A glutamate at the end of a helix stands out in this site on GlnQ, the bacterial glutamine transport ATP-binding protein. Both CDR2 and CDR3 of the starting nanobody reach it, and beside it lies a hydrophobic patch bordered by charged residues. All structures here, and every gain, loss or neutral effect, are computed estimates rather than measurements.

Target sequence: MSMIEVKNVTKSFGDLTVLKDFSVDFNQEGVTVLLGPSGTGKSTLLRCINALETIDSGDIIVNGLSVKEKKNLRQIRLDCGMVFQKTVLFPHLNVMQNLTMSPVKLLKMNKKEAEEKANFYLKMVGLESKAQAMHNELSGGEQQRIAIARALMMNPKALLLDEVTSALDPEMTSEVLKILETLAGEGVCMLCVTHEMQFARHVASRIIFMDKGIAAADETAENFFSVVRKENERIAKFLQFIGE

Starting nanobody: EVQLVESGGGLVQPGGSLTLSCAASGFTFNQYAMAWYRQAPGKKRELVAGINIYGRTLYMDSVKGRFTISRDNAKNSVYLQMNSLRAEDTAVYYCATAFSILVSLLRDEDFIDLWGQGTLVTVSS

A model of the two together, with the target as the first chain:
Amino acid sequence: MSMIEVKNVTKSFGDLTVLKDFSVDFNQEGVTVLLGPSGTGKSTLLRCINALETIDSGDIIVNGLSVKEKKNLRQIRLDCGMVFQKTVLFPHLNVMQNLTMSPVKLLKMNKKEAEEKANFYLKMVGLESKAQAMHNELSGGEQQRIAIARALMMNPKALLLDEVTSALDPEMTSEVLKILETLAGEGVCMLCVTHEMQFARHVASRIIFMDKGIAAADETAENFFSVVRKENERIAKFLQFIGE
Amino acid sequence: EVQLVESGGGLVQPGGSLTLSCAASGFTFNQYAMAWYRQAPGKKRELVAGINIYGRTLYMDSVKGRFTISRDNAKNSVYLQMNSLRAEDTAVYYCATAFSILVSLLRDEDFIDLWGQGTLVTVSS
């Protein structure tokens, strides 16, 4: 059974069509990496799945719920934890408050349970000493690790990750990727837009190469890096351009 | 309010079987990985088995193939089926959680935030 079903989705912004009759299914677990040139619909696809962006036609089913039904959107956003390239922590809340607000308000979690869960994730991301910090007391890497912890507080069925390391230096990137590898080992369904090729080779089970609003390739990671790159000139050029 | 209550411990002969149960209350059980730990007299408390919400399990090496962890979310319960019991399995067994989906980190006792009171298992002739 698929966790996410994208069914014949078209999405345009004015005259620019970024998803063209696009169909794909994602399993209950596994790491899928979306690759492709900038502007080919990768981030737009994630936002459509999370119902942050409307679709023009087709449908998306998340854990059995259609994005076309307004009554489903709250639950879809709870089931999909989205982490953006630039973290948006609530600037008037400290770290603990950023982590616990949504579980208490939206999941009706008692405050003690929420704080204990937050402490767990803070320890996991190496930031237990920062529970009382404000956002301006955190580096970009620390803010990004907190954003991942915040997404996990909601016990998502799937994680949608949009270039979460692209603005980070190599050391901070390594720390974030190690967290994602841990989540992958737990069987969390993950859909990643990233150009971190060592991460993709190491943890991805599936690669989808998006080009001109379609899935130009949809393969196991092994096949993509070995066989498909030899047989697809567009993919080979892309990989050479990013230094593969 | 928030608690884990173990049951099913007792005296059993070597080679015997026993099923431990842990009932959870006061929190959203189906959202968290669960673990069984044990502590033999004079020894450090150690992880026995864990299970996450996706069904991934882990076991300490000495119990693999003999013990099975399972969960029933409708009953807010986690179980440990212990087969082929040995004298070295004699310990107090504890149900535990870290309020997380992650089972791999339950190997580190420092992540555990909730413990049951324990149930004694004695394997002796």

Numbering is sequential along each chain and follows no antibody scheme. Each design is made from the best one so far, called the parent, and compared with it.

## Design 1: positions 32 and 99

The binder takes two mutations, tyrosine 32 to arginine in CDR1 and phenylalanine 99 to asparagine in CDR3. Both rings lie against target Glu113 and Lys117, with the tyrosine hydrogen-bonding to Glu113 and the phenylalanine also touching Glu116. Predicted affinity turns out higher, and both mutations are carried forward.

Arg32 has no stable partner, while Asn99 touches target Lys117 and bonds to the Glu113 backbone. A small polar residue may suit this charged edge better than a ring, though this design cannot separate the two mutations.

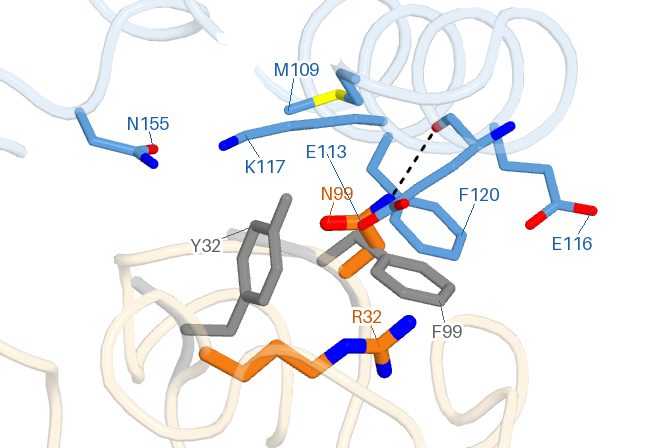
Tyrosine 32 to arginine and phenylalanine 99 to asparagine, with old side chains gray, new ones orange and target residues, including Glu113, Glu116 and Lys117, blue. In every panel, a dashed line is a polar contact in that particular model; the text goes by what most predictions agree on, which may be fewer bonds.

## Design 2: position 102

In CDR3, the mutation is leucine 102 to isoleucine. The leucine sits among target Tyr121, Met124, Leu183 and Glu186, the helix-end glutamate. The design is a predicted winner by a wide margin and becomes the parent.

Ile102 stays in the patch, touching target Phe120 in place of Tyr121. Since the two side chains are the same size, the gain probably comes from a better-fitting shape.

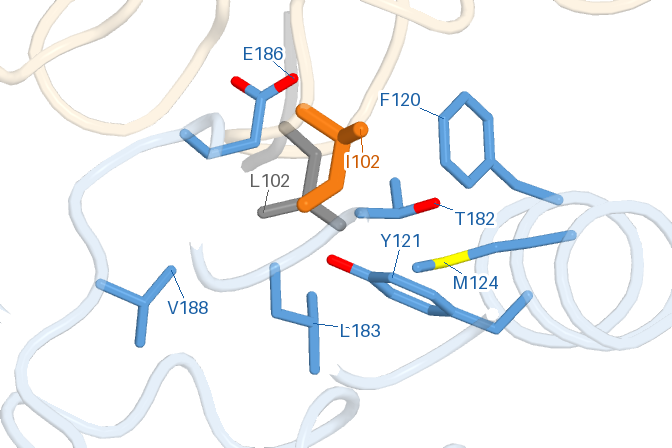
Leucine 102 to isoleucine, with target Phe120, Tyr121, Met124, Leu183 and Glu186.

## Design 3: position 105

CDR3 receives leucine 105 to tryptophan, where the leucine rests on target Phe120 and Met124. The computed outcome is a large decline in binding, so the parent stands.

The indole additionally reaches target Lys123, but binder Ala98 leaves target Phe120 and binder Ser100 loses its hydrogen bond to target Tyr121. The extra bulk seems to unseat the rest of the loop.

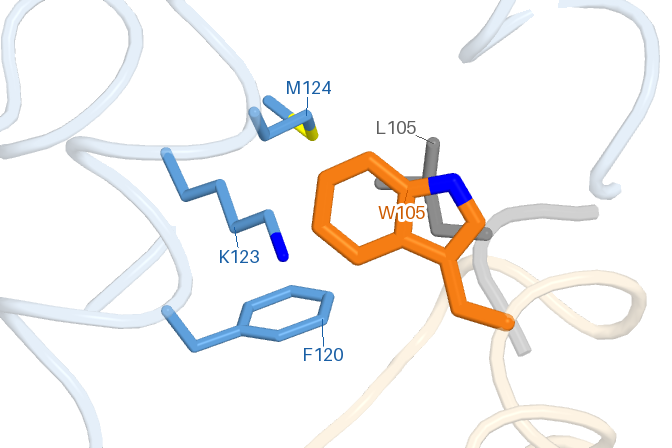
Leucine 105 to tryptophan, with target Phe120, Lys123 and Met124.

## Design 4: position 102

Mutating isoleucine 102 to glycine removes a side chain that touches target Phe120, Met124 and Glu186. Modelled affinity moves sharply downward, and isoleucine stays.

Gly102 offers only a backbone hydrogen bond to target Glu186. The nanobody shifts, and its Asn52 lets go of that glutamate. Lost hydrophobic packing and a more flexible loop are both plausible causes.

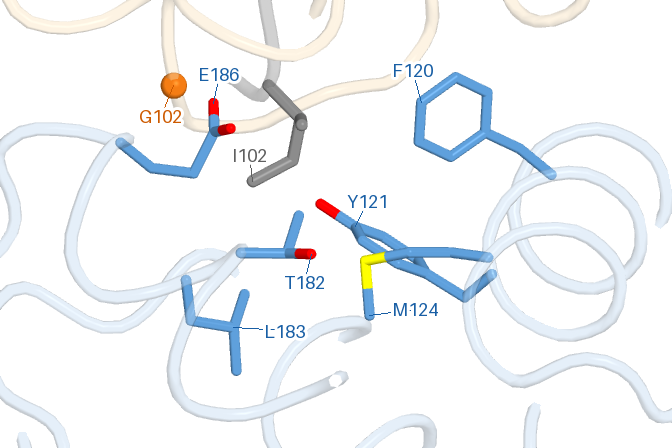
Isoleucine 102 to glycine, with target Phe120, Met124 and Glu186.

## Design 5: positions 31 and 104

This design pairs glutamine 31 to histidine in CDR1 with serine 104 to threonine in CDR3. The glutamine touches and hydrogen-bonds to target Asn155, and the serine bonds to target Glu186 through backbone and side chain. Predicted affinity turns out lower, and neither mutation is kept.

The hydrogen bonds survive, although His31 lacks the glutamine's packing against target Asn155. The contacts do little to explain the drop or assign it to either mutation.

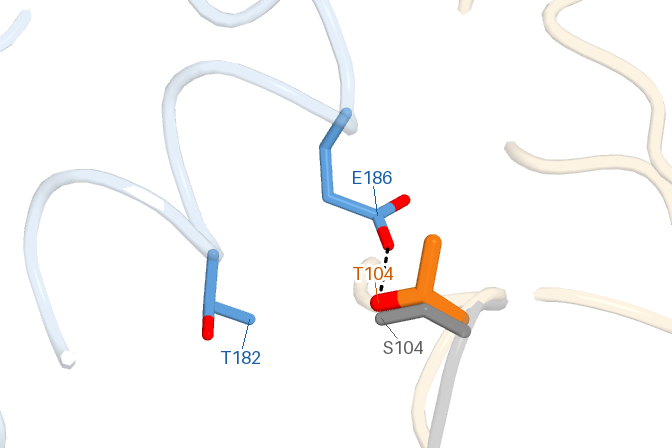
Serine 104 to threonine, with target Thr182 and Glu186.

## Design 6: position 100

The mutation is serine 100 to leucine, at a CDR3 residue that lies against target Phe120 and hydrogen-bonds to Tyr121. In predicted binding it loses heavily to the parent and is dropped.

Leucine still meets target Phe120 but has no hydroxyl for Tyr121, and binder Ser104 loses its bonds to target Glu186. The position appears to need a small polar group despite its aromatic surroundings.

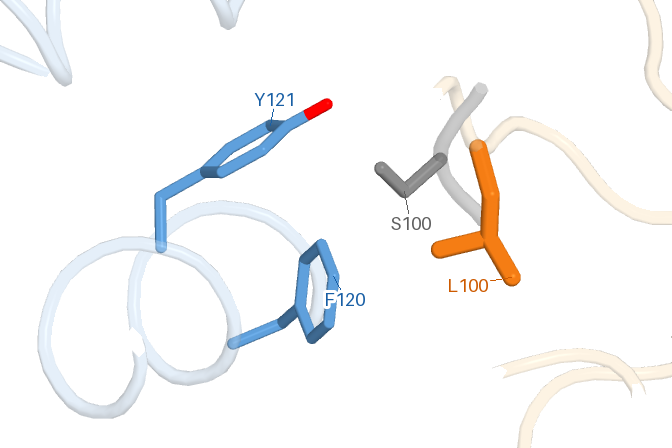
Serine 100 to leucine, with target Phe120 and Tyr121.

## Design 7: positions 52 and 56

CDR2 takes asparagine 52 to threonine and arginine 56 to lysine. The asparagine bonds to the backbone and side chain of target Glu186. The arginine forms a salt bridge with target Glu29, bonds to the Gly185 backbone and touches Glu186. The result is a decline in computed binding, and the parent is retained.

Thr52 makes no lasting contact, Lys56 keeps the backbone bond without the salt bridge, and the binder shifts. Both replacements are shorter, so either may fail to reach its partner.

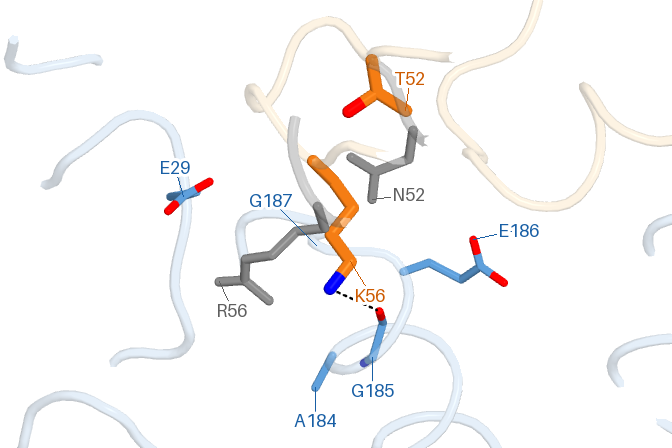
Asparagine 52 to threonine and arginine 56 to lysine, with target Glu29, Gly185 and Glu186.

## Design 8: position 99

Mutating asparagine 99 to aspartate puts a negative charge where the parent bonds to target Glu113 and touches Lys117. Expected affinity hardly moves, and asparagine stays.

The binder settles differently, with Asp99 touching target Asn155 and forming a salt bridge with Lys157, while binder Asn52 loses target Glu186. New interactions may roughly offset the lost ones.

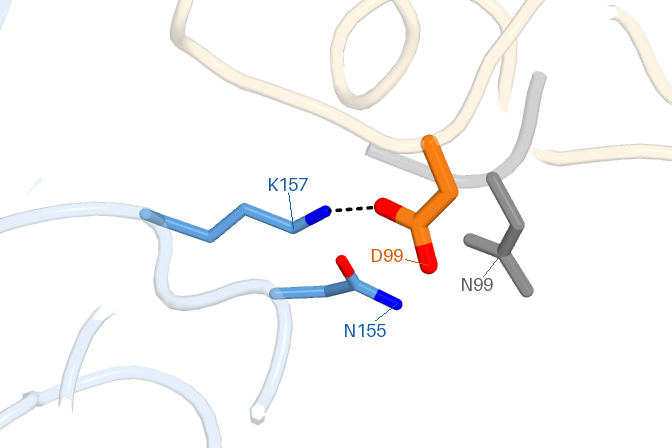
Asparagine 99 to aspartate, with the old binder overlaid on the new pose beside target Asn155 and Lys157.

## Design 9: position 113

Near the end of the binder's CDR3, the mutation is aspartate 113 to threonine. The aspartate lies close to target Glu116, which is also negative. Predicted affinity turns out higher, and this design becomes the parent.

Binder Thr113 touches target Glu116 and hydrogen-bonds to it. The likely benefit is that a neutral hydrogen-bond donor replaces a repelling charge.

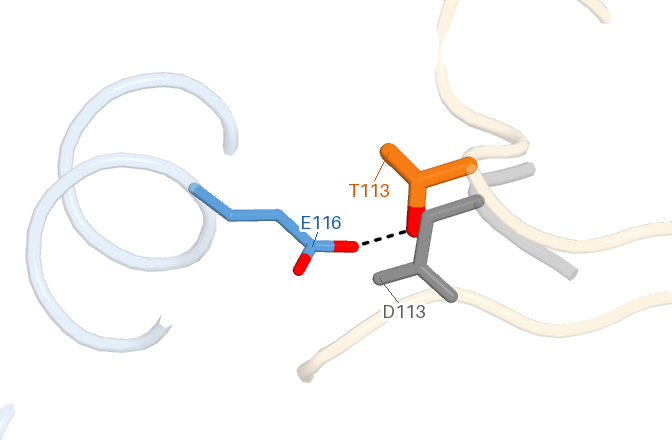
Aspartate 113 to threonine, with target Glu116.

## Design 10: position 106

The CDR3 mutation leucine 106 to asparagine alters a residue that only grazes target Phe120. It is a predicted loser by a large margin and is not kept.

Asn106 has no steady partner, and binder Tyr54, over in CDR2, loses contact with target Glu29, Glu186 and Gly187. The leucine's slight contact cannot explain so large an effect, but it may help hold CDR3 in shape.

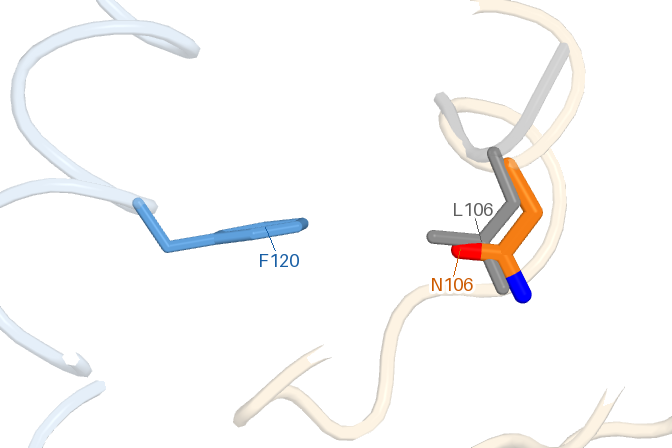
Leucine 106 to asparagine, with target Phe120.

## Design 11: positions 54 and 105

Here tyrosine 54 to threonine accompanies leucine 105 to isoleucine. The tyrosine spans target Glu29, Glu186, Gly187 and Val188, and the leucine covers target Phe120 and Met124. The modelled outcome is a steep decline in binding, and both mutations are discarded.

Thr54 touches target Glu29 and bonds to the Gly187 backbone but misses Glu186 and Val188. Ile105 loses target Met124. Reduced packing at either position could be responsible.

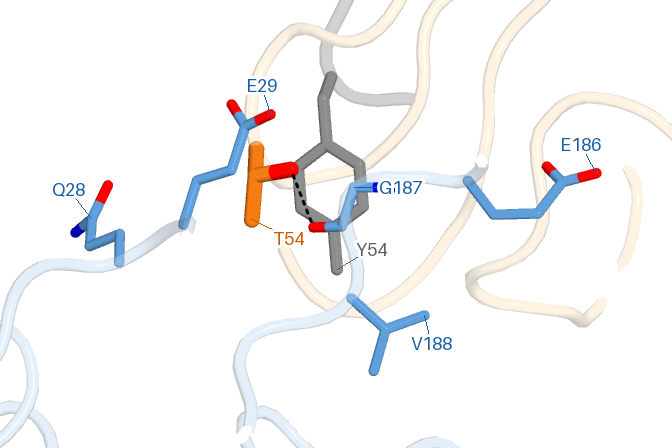
Tyrosine 54 to threonine, with target Glu29, Glu186, Gly187 and Val188.

## Design 12: position 54

A single mutation, tyrosine 54 to arginine, replaces the ring lying across target Glu29 and Glu186 through Val188. Computed affinity stays about level, and the parent keeps tyrosine.

Arg54 touches target Glu29, Gly187 and Val188 and bonds to the Gly187 backbone. Its long side chain apparently covers enough of the same surface to stand in for the ring.

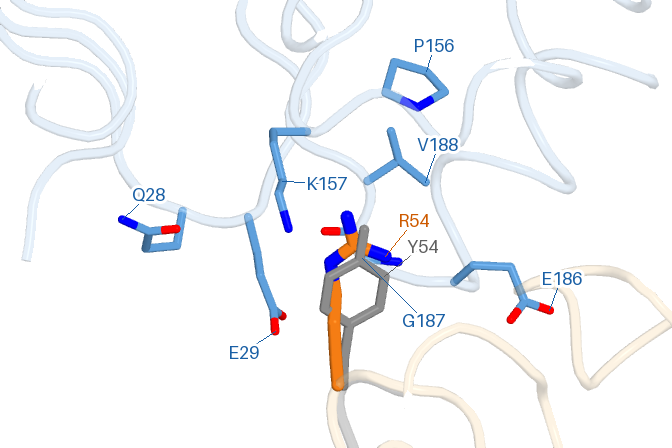
Tyrosine 54 to arginine, with target Glu29, Gly187 and Val188.

## Design 13: position 103

In CDR3, valine 103 to asparagine changes a residue whose only target contact is a backbone hydrogen bond to Glu186. Predicted affinity turns out much lower, so valine remains.

That bond persists, but binder Ser100 loses target Tyr121, and binder Tyr54 loses target Glu29 and Glu186. The effect is probably indirect, with the branched, hydrophobic valine supporting the loop's conformation.

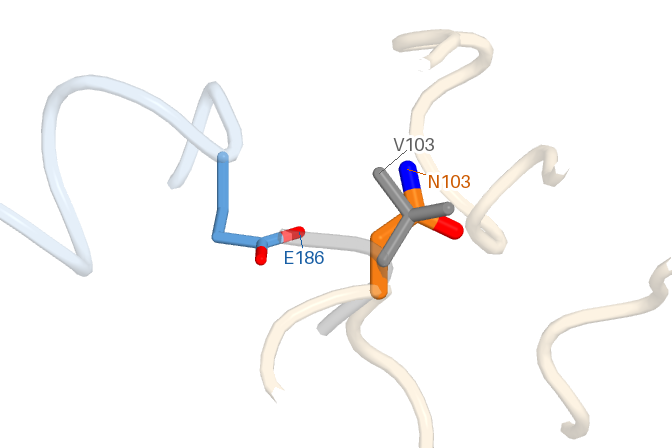
Valine 103 to asparagine, with target Glu186.

## Design 14: position 99

Mutating asparagine 99 to phenylalanine restores the starting residue. In the current parent, the asparagine touches only target Lys117. The reversion loses badly in predicted binding and is dropped.

The ring contacts target Glu113, Glu116, Lys117 and Phe120, yet its neighbours Ala98 and Ser100 lose target Phe120 and Tyr121, respectively. It seems to gain contacts at their expense. This suggests that Asn99 contributes to the gain in design 1, while Arg32 remains untested alone.

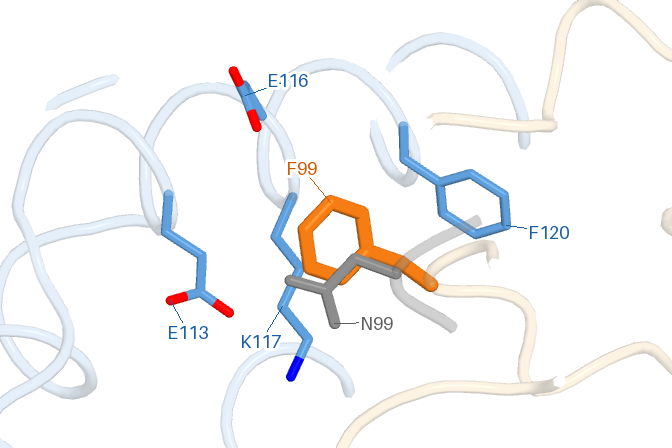
Asparagine 99 to phenylalanine, with target Glu113, Glu116, Lys117 and Phe120.

## Design 15: position 111

CDR3 receives phenylalanine 111 to isoleucine, where the ring rests on target Phe120, Lys123 and Met124. The expected outcome is a decline in binding, and the parent stands.

Ile111 falls short of target Met124, and binder Asp110 and Thr113 lose their hydrogen bonds to the target. A new salt bridge from binder Asp108 to target Lys123 apparently cannot make up for the ring's broader coverage.

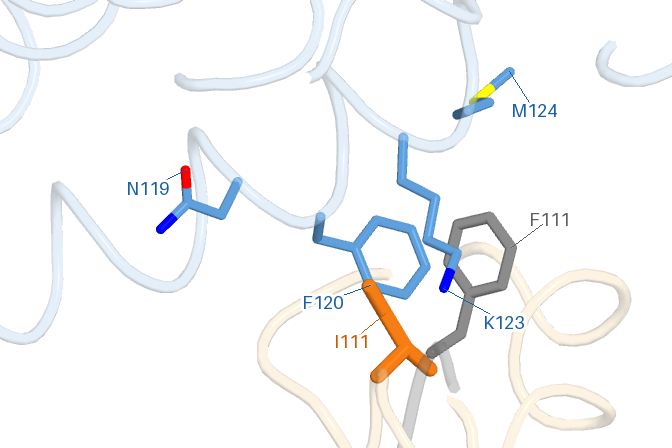
Phenylalanine 111 to isoleucine, with target Phe120, Lys123 and Met124.

## The best design and what the target favors

Design 9 is the best overall, with a confidently modelled interface and far better predicted binding than the start. It carries tyrosine 32 to arginine, phenylalanine 99 to asparagine, leucine 102 to isoleucine and aspartate 113 to threonine.

Final nanobody: EVQLVESGGGLVQPGGSLTLSCAASGFTFNQRAMAWYRQAPGKKRELVAGINIYGRTLYMDSVKGRFTISRDNAKNSVYLQMNSLRAEDTAVYYCATANSIIVSLLRDEDFITLWGQGTLVTVSS

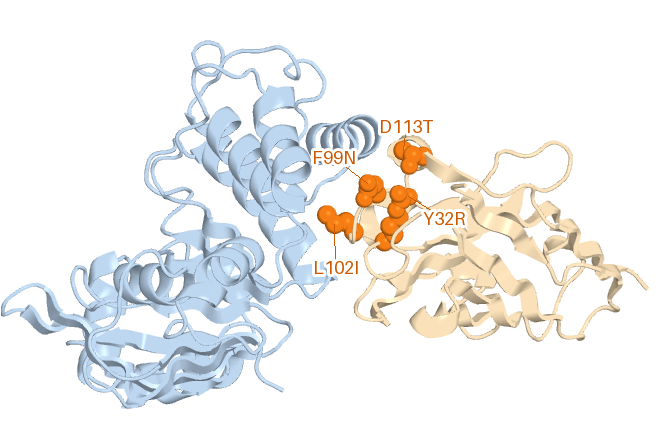
The whole final complex, with the target pale blue, the binder pale orange and side chains that differ from the start as orange spheres.

The predictions favor closely fitted hydrophobic side chains over target Phe120 and Met124: isoleucine at binder position 102, leucine at 105 and phenylalanine at 111. Around them, they favor a polar network in which binder Asn52, Ser104 and the Val103 backbone hold target Glu186, binder Ser100 bonds to target Tyr121, and binder Arg56 pairs with target Glu29. At the edges, the binder does best with a small polar residue at 99, neutral threonine at 113 and a large side chain, tyrosine or arginine, at 54.

The predictions argue against extra bulk at binder positions 99, 100 and 105, removing the side chain at 102, and placing a negative charge beside target Glu116. They also favor keeping binder Val103 and Leu106 hydrophobic, even though those side chains make little or no contact with the target.